User: The target is a thioesterase from Thalassospira: MNLIFRLIRVLVLSWLRPGLHPLDPSVLSFRAWPLDLDINVHMTNSRYFALMDLGRTELILRNGIARQMLKRKWQPVVSGSTMRFKRAIKPFQRFKLETQALYWDDKGFYLEQRFTAKGKTLALGVVKAVFVGPDGIVPPEQICRLVGADETSPIMPDWLSGWPDMETAIEARLAA

The starting design is a 66-residue minibinder: SIAERKREFVAMARMLFFNFLRRHNVPPGLDPDSPETQREIARGADGLAATAARILRRFIRADARQ

Co-folded model of the target and the binder:
Amino acid sequence: MNLIFRLIRVLVLSWLRPGLHPLDPSVLSFRAWPLDLDINVHMTNSRYFALMDLGRTELILRNGIARQMLKRKWQPVVSGSTMRFKRAIKPFQRFKLETQALYWDDKGFYLEQRFTAKGKTLALGVVKAVFVGPDGIVPPEQICRLVGADETSPIMPDWLSGWPDMETAIEARLAA
Amino acid sequence: SIAERKREFVAMARMLFFNFLRRHNVPPGLDPDSPETQREIARGADGLAATAARILRRFIRADARQ
Repeated sequence: MNLIFRLIRVLVLSWLRPGLHPLDPSVLSFRAWPLDLDINVHMTNSRYFALMDLGRTELILRNGIARQMLKRKWQPVVSGSTMRFKRAIKPFQRFKLETQALYWDDKGFYLEQRFTAKGKTLALGVVKAVFVGPDGIVPPEQICRLVGADETSPIMPDWLSGWPDMETAIEARLAA
Repeated sequence: SIAERKREFVAMARMLFFNFLRRHNVPPGLDPDSPETQREIARGADGLAATAARILRRFIRADARQ
């Protein structure tokens, strides 16, 4: 319920805010309400992922990708994600969710999603997002071209360099 | 045109609400891809998209006064 109102807010405000370059960060601000917390007064993992979905939604609305999704019948798929928690979100705490594309390969975008409060990181996630159209996976280069962005990906950050090998190993295990 | 932009907003909102509800608001044990479940999700998405459009219209009017 609370998440639905947040999504409405994202949709409405994205039309009122200026467009974003695809590499610019999207920033959403939240307050932790009782509906976000479990009986142990902690935000659940599922709630973190739902808020992250809102962050990615705001980004694609403001950078023009959502319009292309509608026109071309693309479906967004999270092919993998990882999350690290450093500090608990306290009841009624105001926090921000920053969403930013880090780099992309021939299949998907790697997005950093960082929860912050008062300049400190509370949690950090990385999400690989793949767009699937009627003809299969839509290459990120093509998506960037369609929204008028630079087709050349930034260089993969060093701290992320282990992800592709882990992804390949996990995919091999899934196929076994 | 304003009318085209409004239709586009509603269509985009419907798409995004559908995806969000399918991902986060289907009770455990139900198949989010079953025809019955998809019809319920679509009905919810239609209503929410209409609500979002009404709210946007009010913000556009308020913003124009500033």

How does it sit?

Advisor: Its two helices lie against a largely helical, hydrophobic surface. On helix 1, F9, M12, L16, F17 and F20 meet nonpolar target side chains, while E8 and R23 form salt bridges with target R67 and D53. Helix 2 covers target I4, V12, W15 and L16. All structures and outcomes here are computed, with no experiment behind them.

User: Binder E8 pairs with target R67, and binder L56 rests against target W15. How does E8→Q/L56→E affect the thermodynamic favourability of binding?

Advisor: It is predicted to fall sharply, and no reliable pose emerges. Losing the salt bridge or placing a charge beside tryptophan could each be responsible.

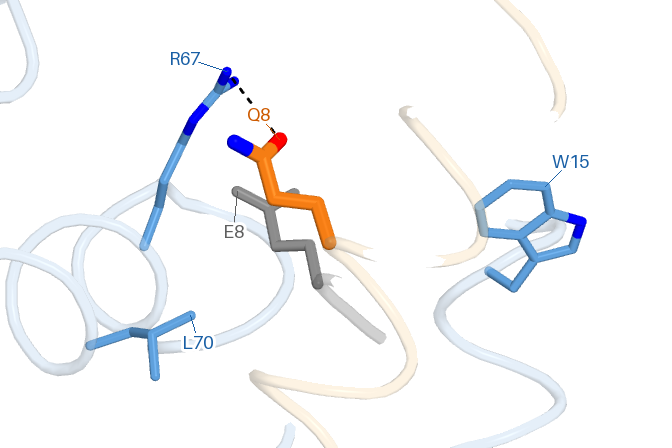
E8→Q near target W15, R67 and L70, with the old side chain gray, the new one orange and target residues blue. Each close-up shows one of several predicted models, with close polar atoms joined by dashes; the text goes by what most predictions agree on, which may be fewer bonds.

User: Binder R23 pairs with target D53. Is the R23→L variant stronger or weaker than the incumbent, the best design so far?

Advisor: Much weaker in the prediction, with no dependable pose. Leucine probably makes a poor neighbour for the charged aspartate.

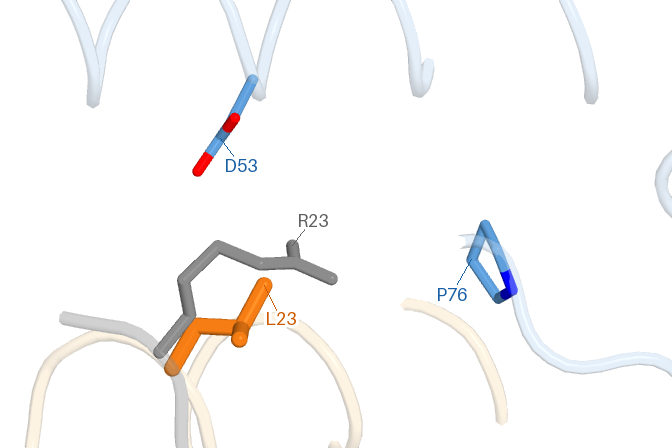
R23→L near target D53 and P76.

User: Binder N25 only grazes target I4. Is the N25→L variant a poorer binder?

Advisor: No, it is predicted to bind better and becomes the incumbent. Leucine settles against target I4, plausibly extending the hydrophobic interface where a polar amide offers little.

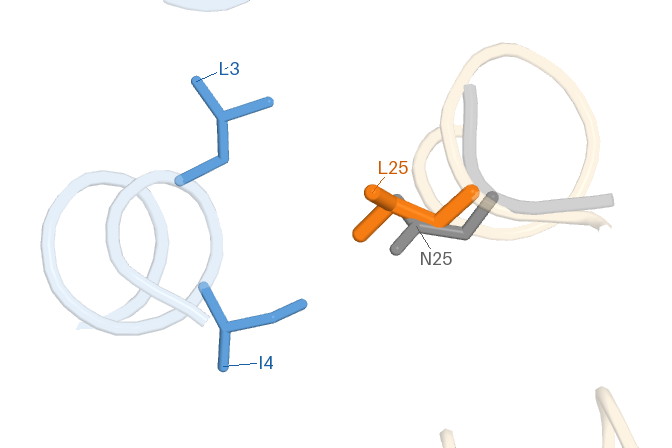
N25→L near target L3 and I4.

User: Binder F17 contacts target L7, I8 and L11, and binder R23 pairs with target D53. With F17→Q/R23→V, is binding predicted to drop?

Advisor: Yes, steeply. Glutamine keeps target L7 and L11 but loses I8, and valine makes no lasting contact. Either an amide among leucines or the lost polar partner for target D53 could explain it.

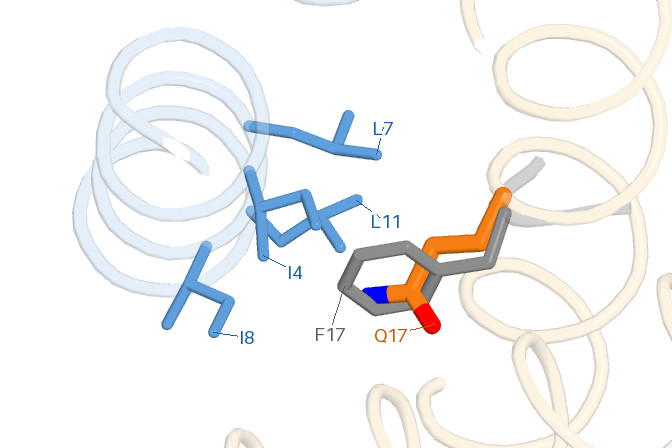
F17→Q near target I4, L7, I8 and L11.

User: Does binding survive F17→A, which removes that same ring from target L7, I8 and L11?

Advisor: Yes, and it is predicted to improve, so the mutation stays. Alanine only brushes target L7, but binder M12, A13 and L16 regain contact with target L70, L11 and T57, respectively. Less bulk may let helix 1 seat better.

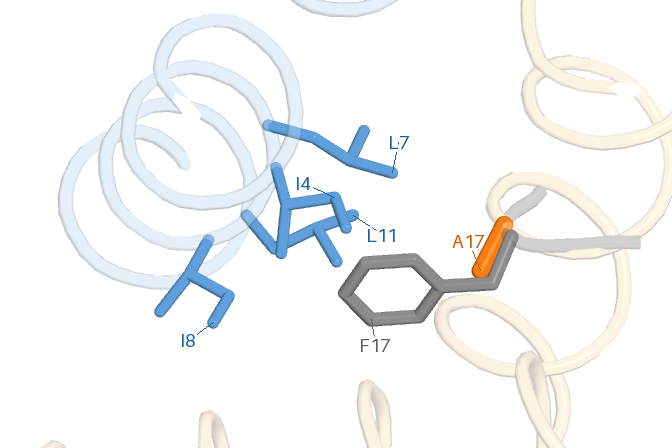
F17→A near target I4, L7, I8 and L11.

User: Binder M12 touches target L61, A66, R67 and L70, and binder I55 touches target V12. What does M12→F/I55→V do to the favourability of binding?

Advisor: It is essentially unaffected in the prediction, so the incumbent stands. Both positions keep their partners, and the ring adds target W15. Contacts elsewhere come and go, perhaps cancelling out.

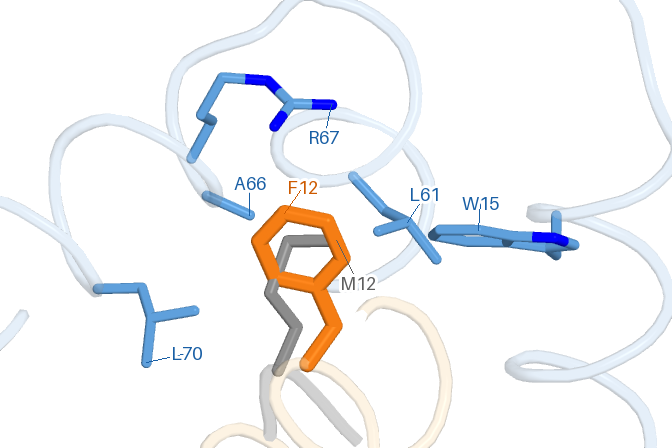
M12→F near target W15, L61, A66, R67 and L70.

User: Binder A13 lies against target L11. Does A13→S make a stronger binder or a weaker one?

Advisor: Neither; predicted binding is equivalent, and alanine stays. Serine keeps the contact, probably being small enough for the same space.

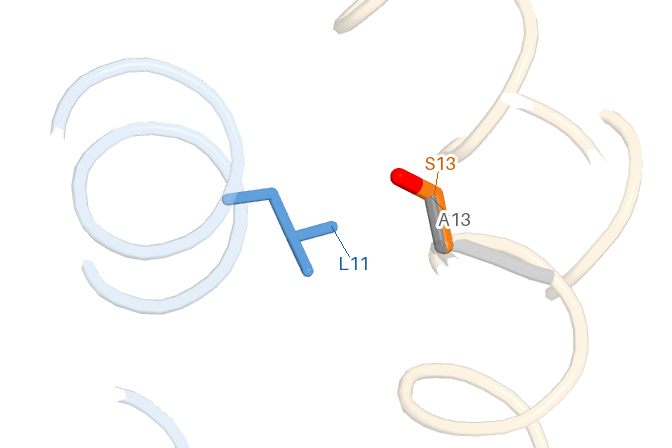
A13→S beside target L11.

User: Binder L48 now touches target I4 and I8, and binder L56 touches target W15 and L16. Is L48→R/L56→V a poorer binder than the incumbent?

Advisor: No, it is modelled as equivalent and is not carried forward. Arginine only skims target I4, while valine meets target L11. Binder F9 gains target S14 and L61, so a shifted fit may offset the losses.

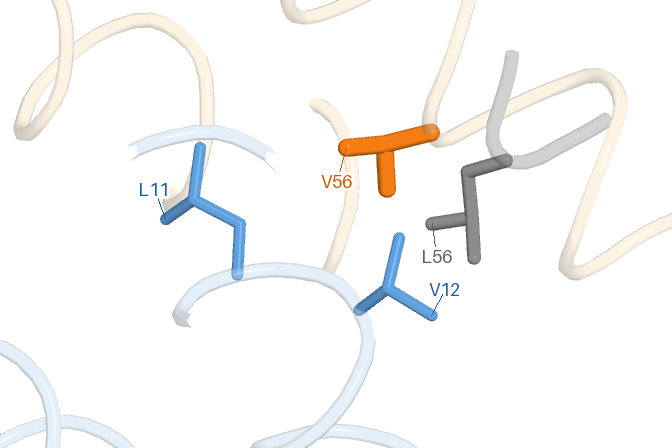
L56→V near target L11 and V12, with the old binder superimposed on the new pose.

User: Binder L48 contacts target I4 and I8, and binder F59 covers target V12 and L16. Assuming L48→V/F59→I, is binding predicted to drop?

Advisor: No, it is predicted to rise, and both mutations are kept. Valine meets target L7 and I8, while isoleucine retains only target L16. Smaller hydrophobic side chains may suit helix 2 here, though the contacts alone don't explain the gain.

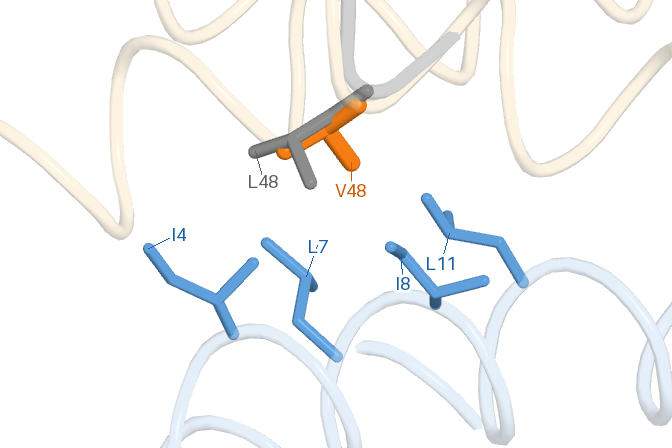
L48→V near target I4, L7, I8 and L11.

User: Binder D63 has no consistent contact with the target. Does binding survive D63→R intact?

Advisor: Yes, predicted binding is intact but no better, so aspartate stays. Arginine scarcely reaches target L16, suggesting the position is too peripheral for its charge to matter.

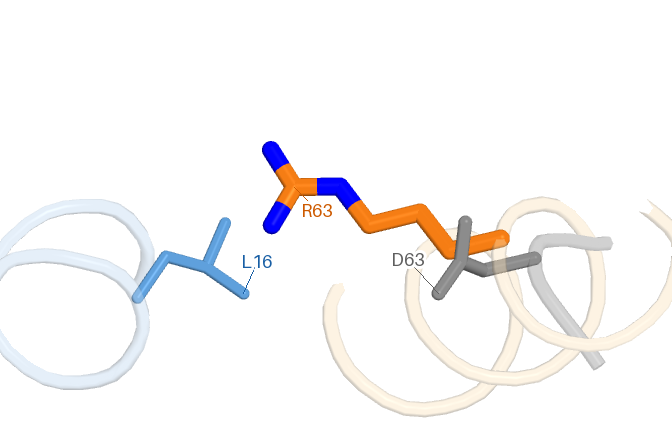
D63→R near target L16.

User: Binder L21 grazes target I4, and binder A52 touches target L11. How does L21→I/A52→V affect the favourability of binding?

Advisor: It goes up in the prediction, making this the incumbent. Isoleucine now rests against target I4, and valine offers target L11 more nonpolar surface. Binder I2 also gains target W15, and binder F9 gains target S14 and L61. Snugger packing is the likely reason, but neither mutation can be credited alone.

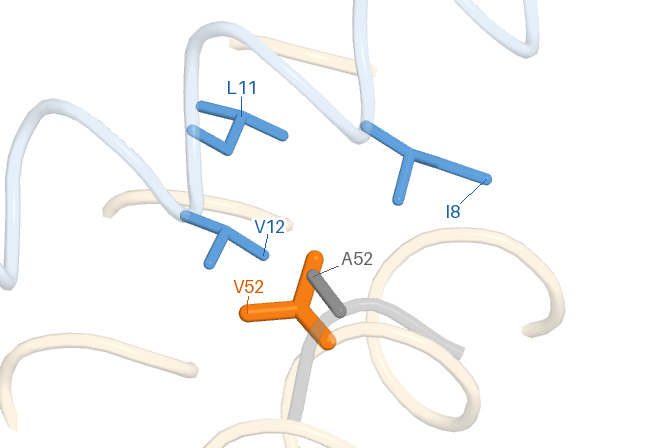
A52→V near target I8, L11 and V12.

User: Binder L25 meets target L3 and I4, and binder I59 meets target L16. Which better describes L25→F/I59→E, stronger or weaker?

Advisor: Weaker, by prediction. Phenylalanine keeps both partners, but glutamate hardly touches target L16, and binder V48 loses target I4. A charge replacing a hydrophobic contact is a plausible cause, although the larger ring may contribute.

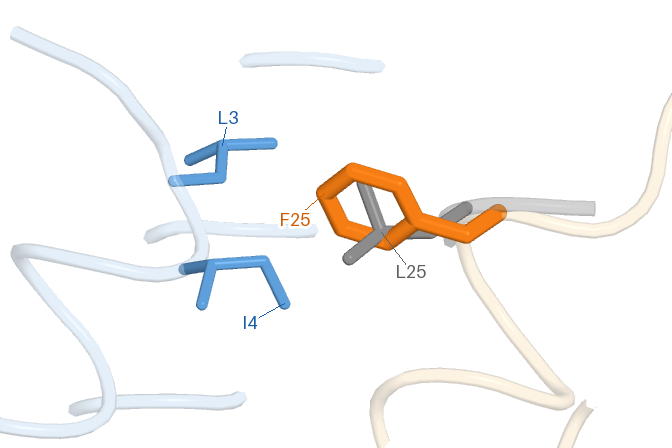
L25→F near target L3 and I4.

User: Binder F9 sits among target L11, S14, W15 and L61, with binder I59 still on target L16. Is F9→D/I59→V a poorer binder?

Advisor: Yes, it is computed to be poorer. Valine keeps its contact. Aspartate retains only target W15 and forms a salt bridge with target R67, which no longer packs against binder E8. The new ion pair probably cannot repay the lost packing, though the two mutations aren't separated.

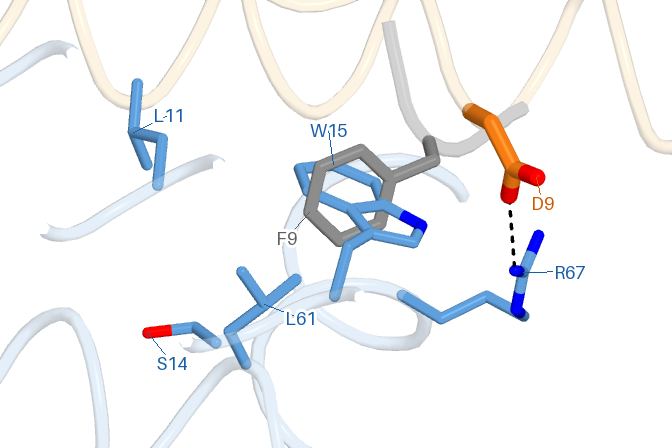
F9→D near target L11, S14, W15, L61 and R67.

User: Binder R5 leans on target W15, and binder R23 pairs with target D53. Suppose R5→Y/R23→N is introduced. Is binding predicted to drop?

Advisor: No, it is predicted to stay level, and the incumbent remains. Tyrosine keeps target W15, which binder K6 also reaches, while asparagine just brushes target D53. The salt bridge therefore seems dispensable here. A polar residue may suffice beside the aspartate, or the packing on tryptophan may compensate.

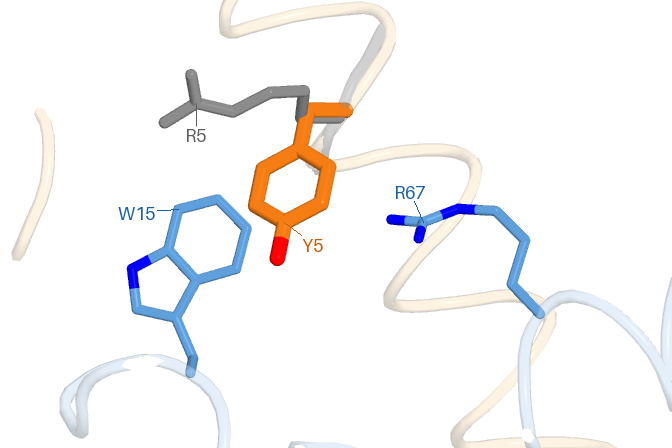
R5→Y near target W15 and R67.

User: Binder F9 contacts target L11, S14, W15 and L61, and binder M12 contacts target L61, A66, R67 and L70. Does binding survive F9→H/M12→L?

Advisor: Yes, it is expected to hold level, so the incumbent is unchanged. Histidine lies against target S14, W15 and L61 and hydrogen-bonds to target S14 and the L11 backbone. Leucine keeps every partner except target R67. Unlike aspartate, histidine offers a ring, which may preserve the fit.

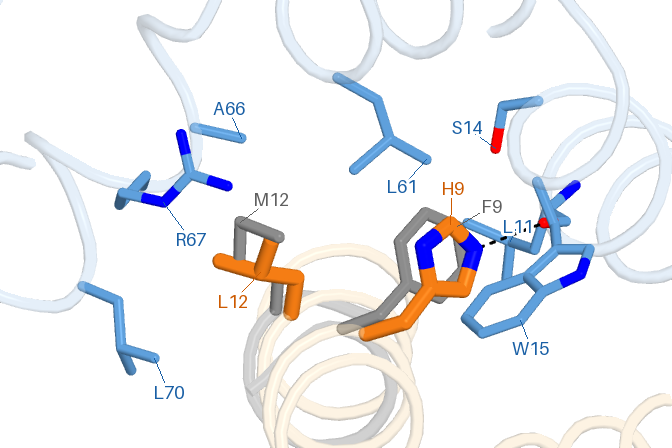
F9→H/M12→L near target L11, S14, W15, L61, A66, R67 and L70.

User: Binder I55 touches target V12. How does I55→V alone affect the favourability of binding?

Advisor: The prediction shows no real change, and isoleucine stays. Valine still reaches target V12, so the extra carbon apparently adds little.

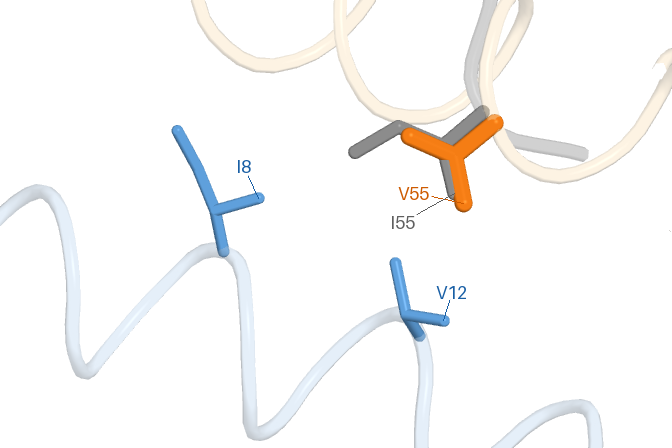
I55→V near target I8 and V12.

User: Which design is best overall?

Advisor: The one carrying F17→A/L21→I/N25→L/L48→V/A52→V/F59→I: SIAERKREFVAMARMLAFNFIRRHLVPPGLDPDSPETQREIARGADGVAATVARILRRIIRADARQ

It is predicted to bind far better than the start, with a confidently modelled interface.

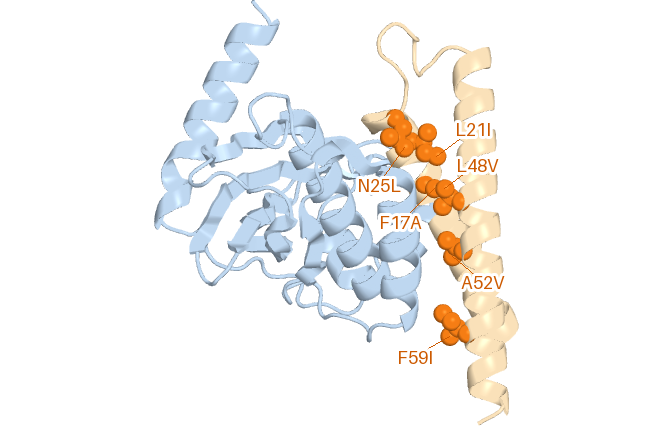
The final complex, with the target pale blue, the binder pale orange and side chains that differ from the start as orange spheres.

User: What does this target want from a binder?

Advisor: The predictions favour hydrophobic coverage with side chains of the right size. On helix 1, that means a ring at position 9 against target W15, a sizeable nonpolar residue at 12 against target L61 and L70, a small one at 17, and aliphatic residues at 21 and 25 over target I4. Binder L16, F20 and H24 also carry the modelled interface, the last hydrogen-bonding to target D53, but no variant tests them.

On helix 2, they favour compact, branched residues at 48, 52 and 59, facing target L7, I8, L11 and L16. Position 55 takes isoleucine or valine.

They disfavour a hydrophobic residue at binder position 23, beside target D53. They also caution against acidic residues at 9, 56 and 59, glutamine at 17, and breaking the link from binder E8 to target R67, though that evidence comes only from paired mutations.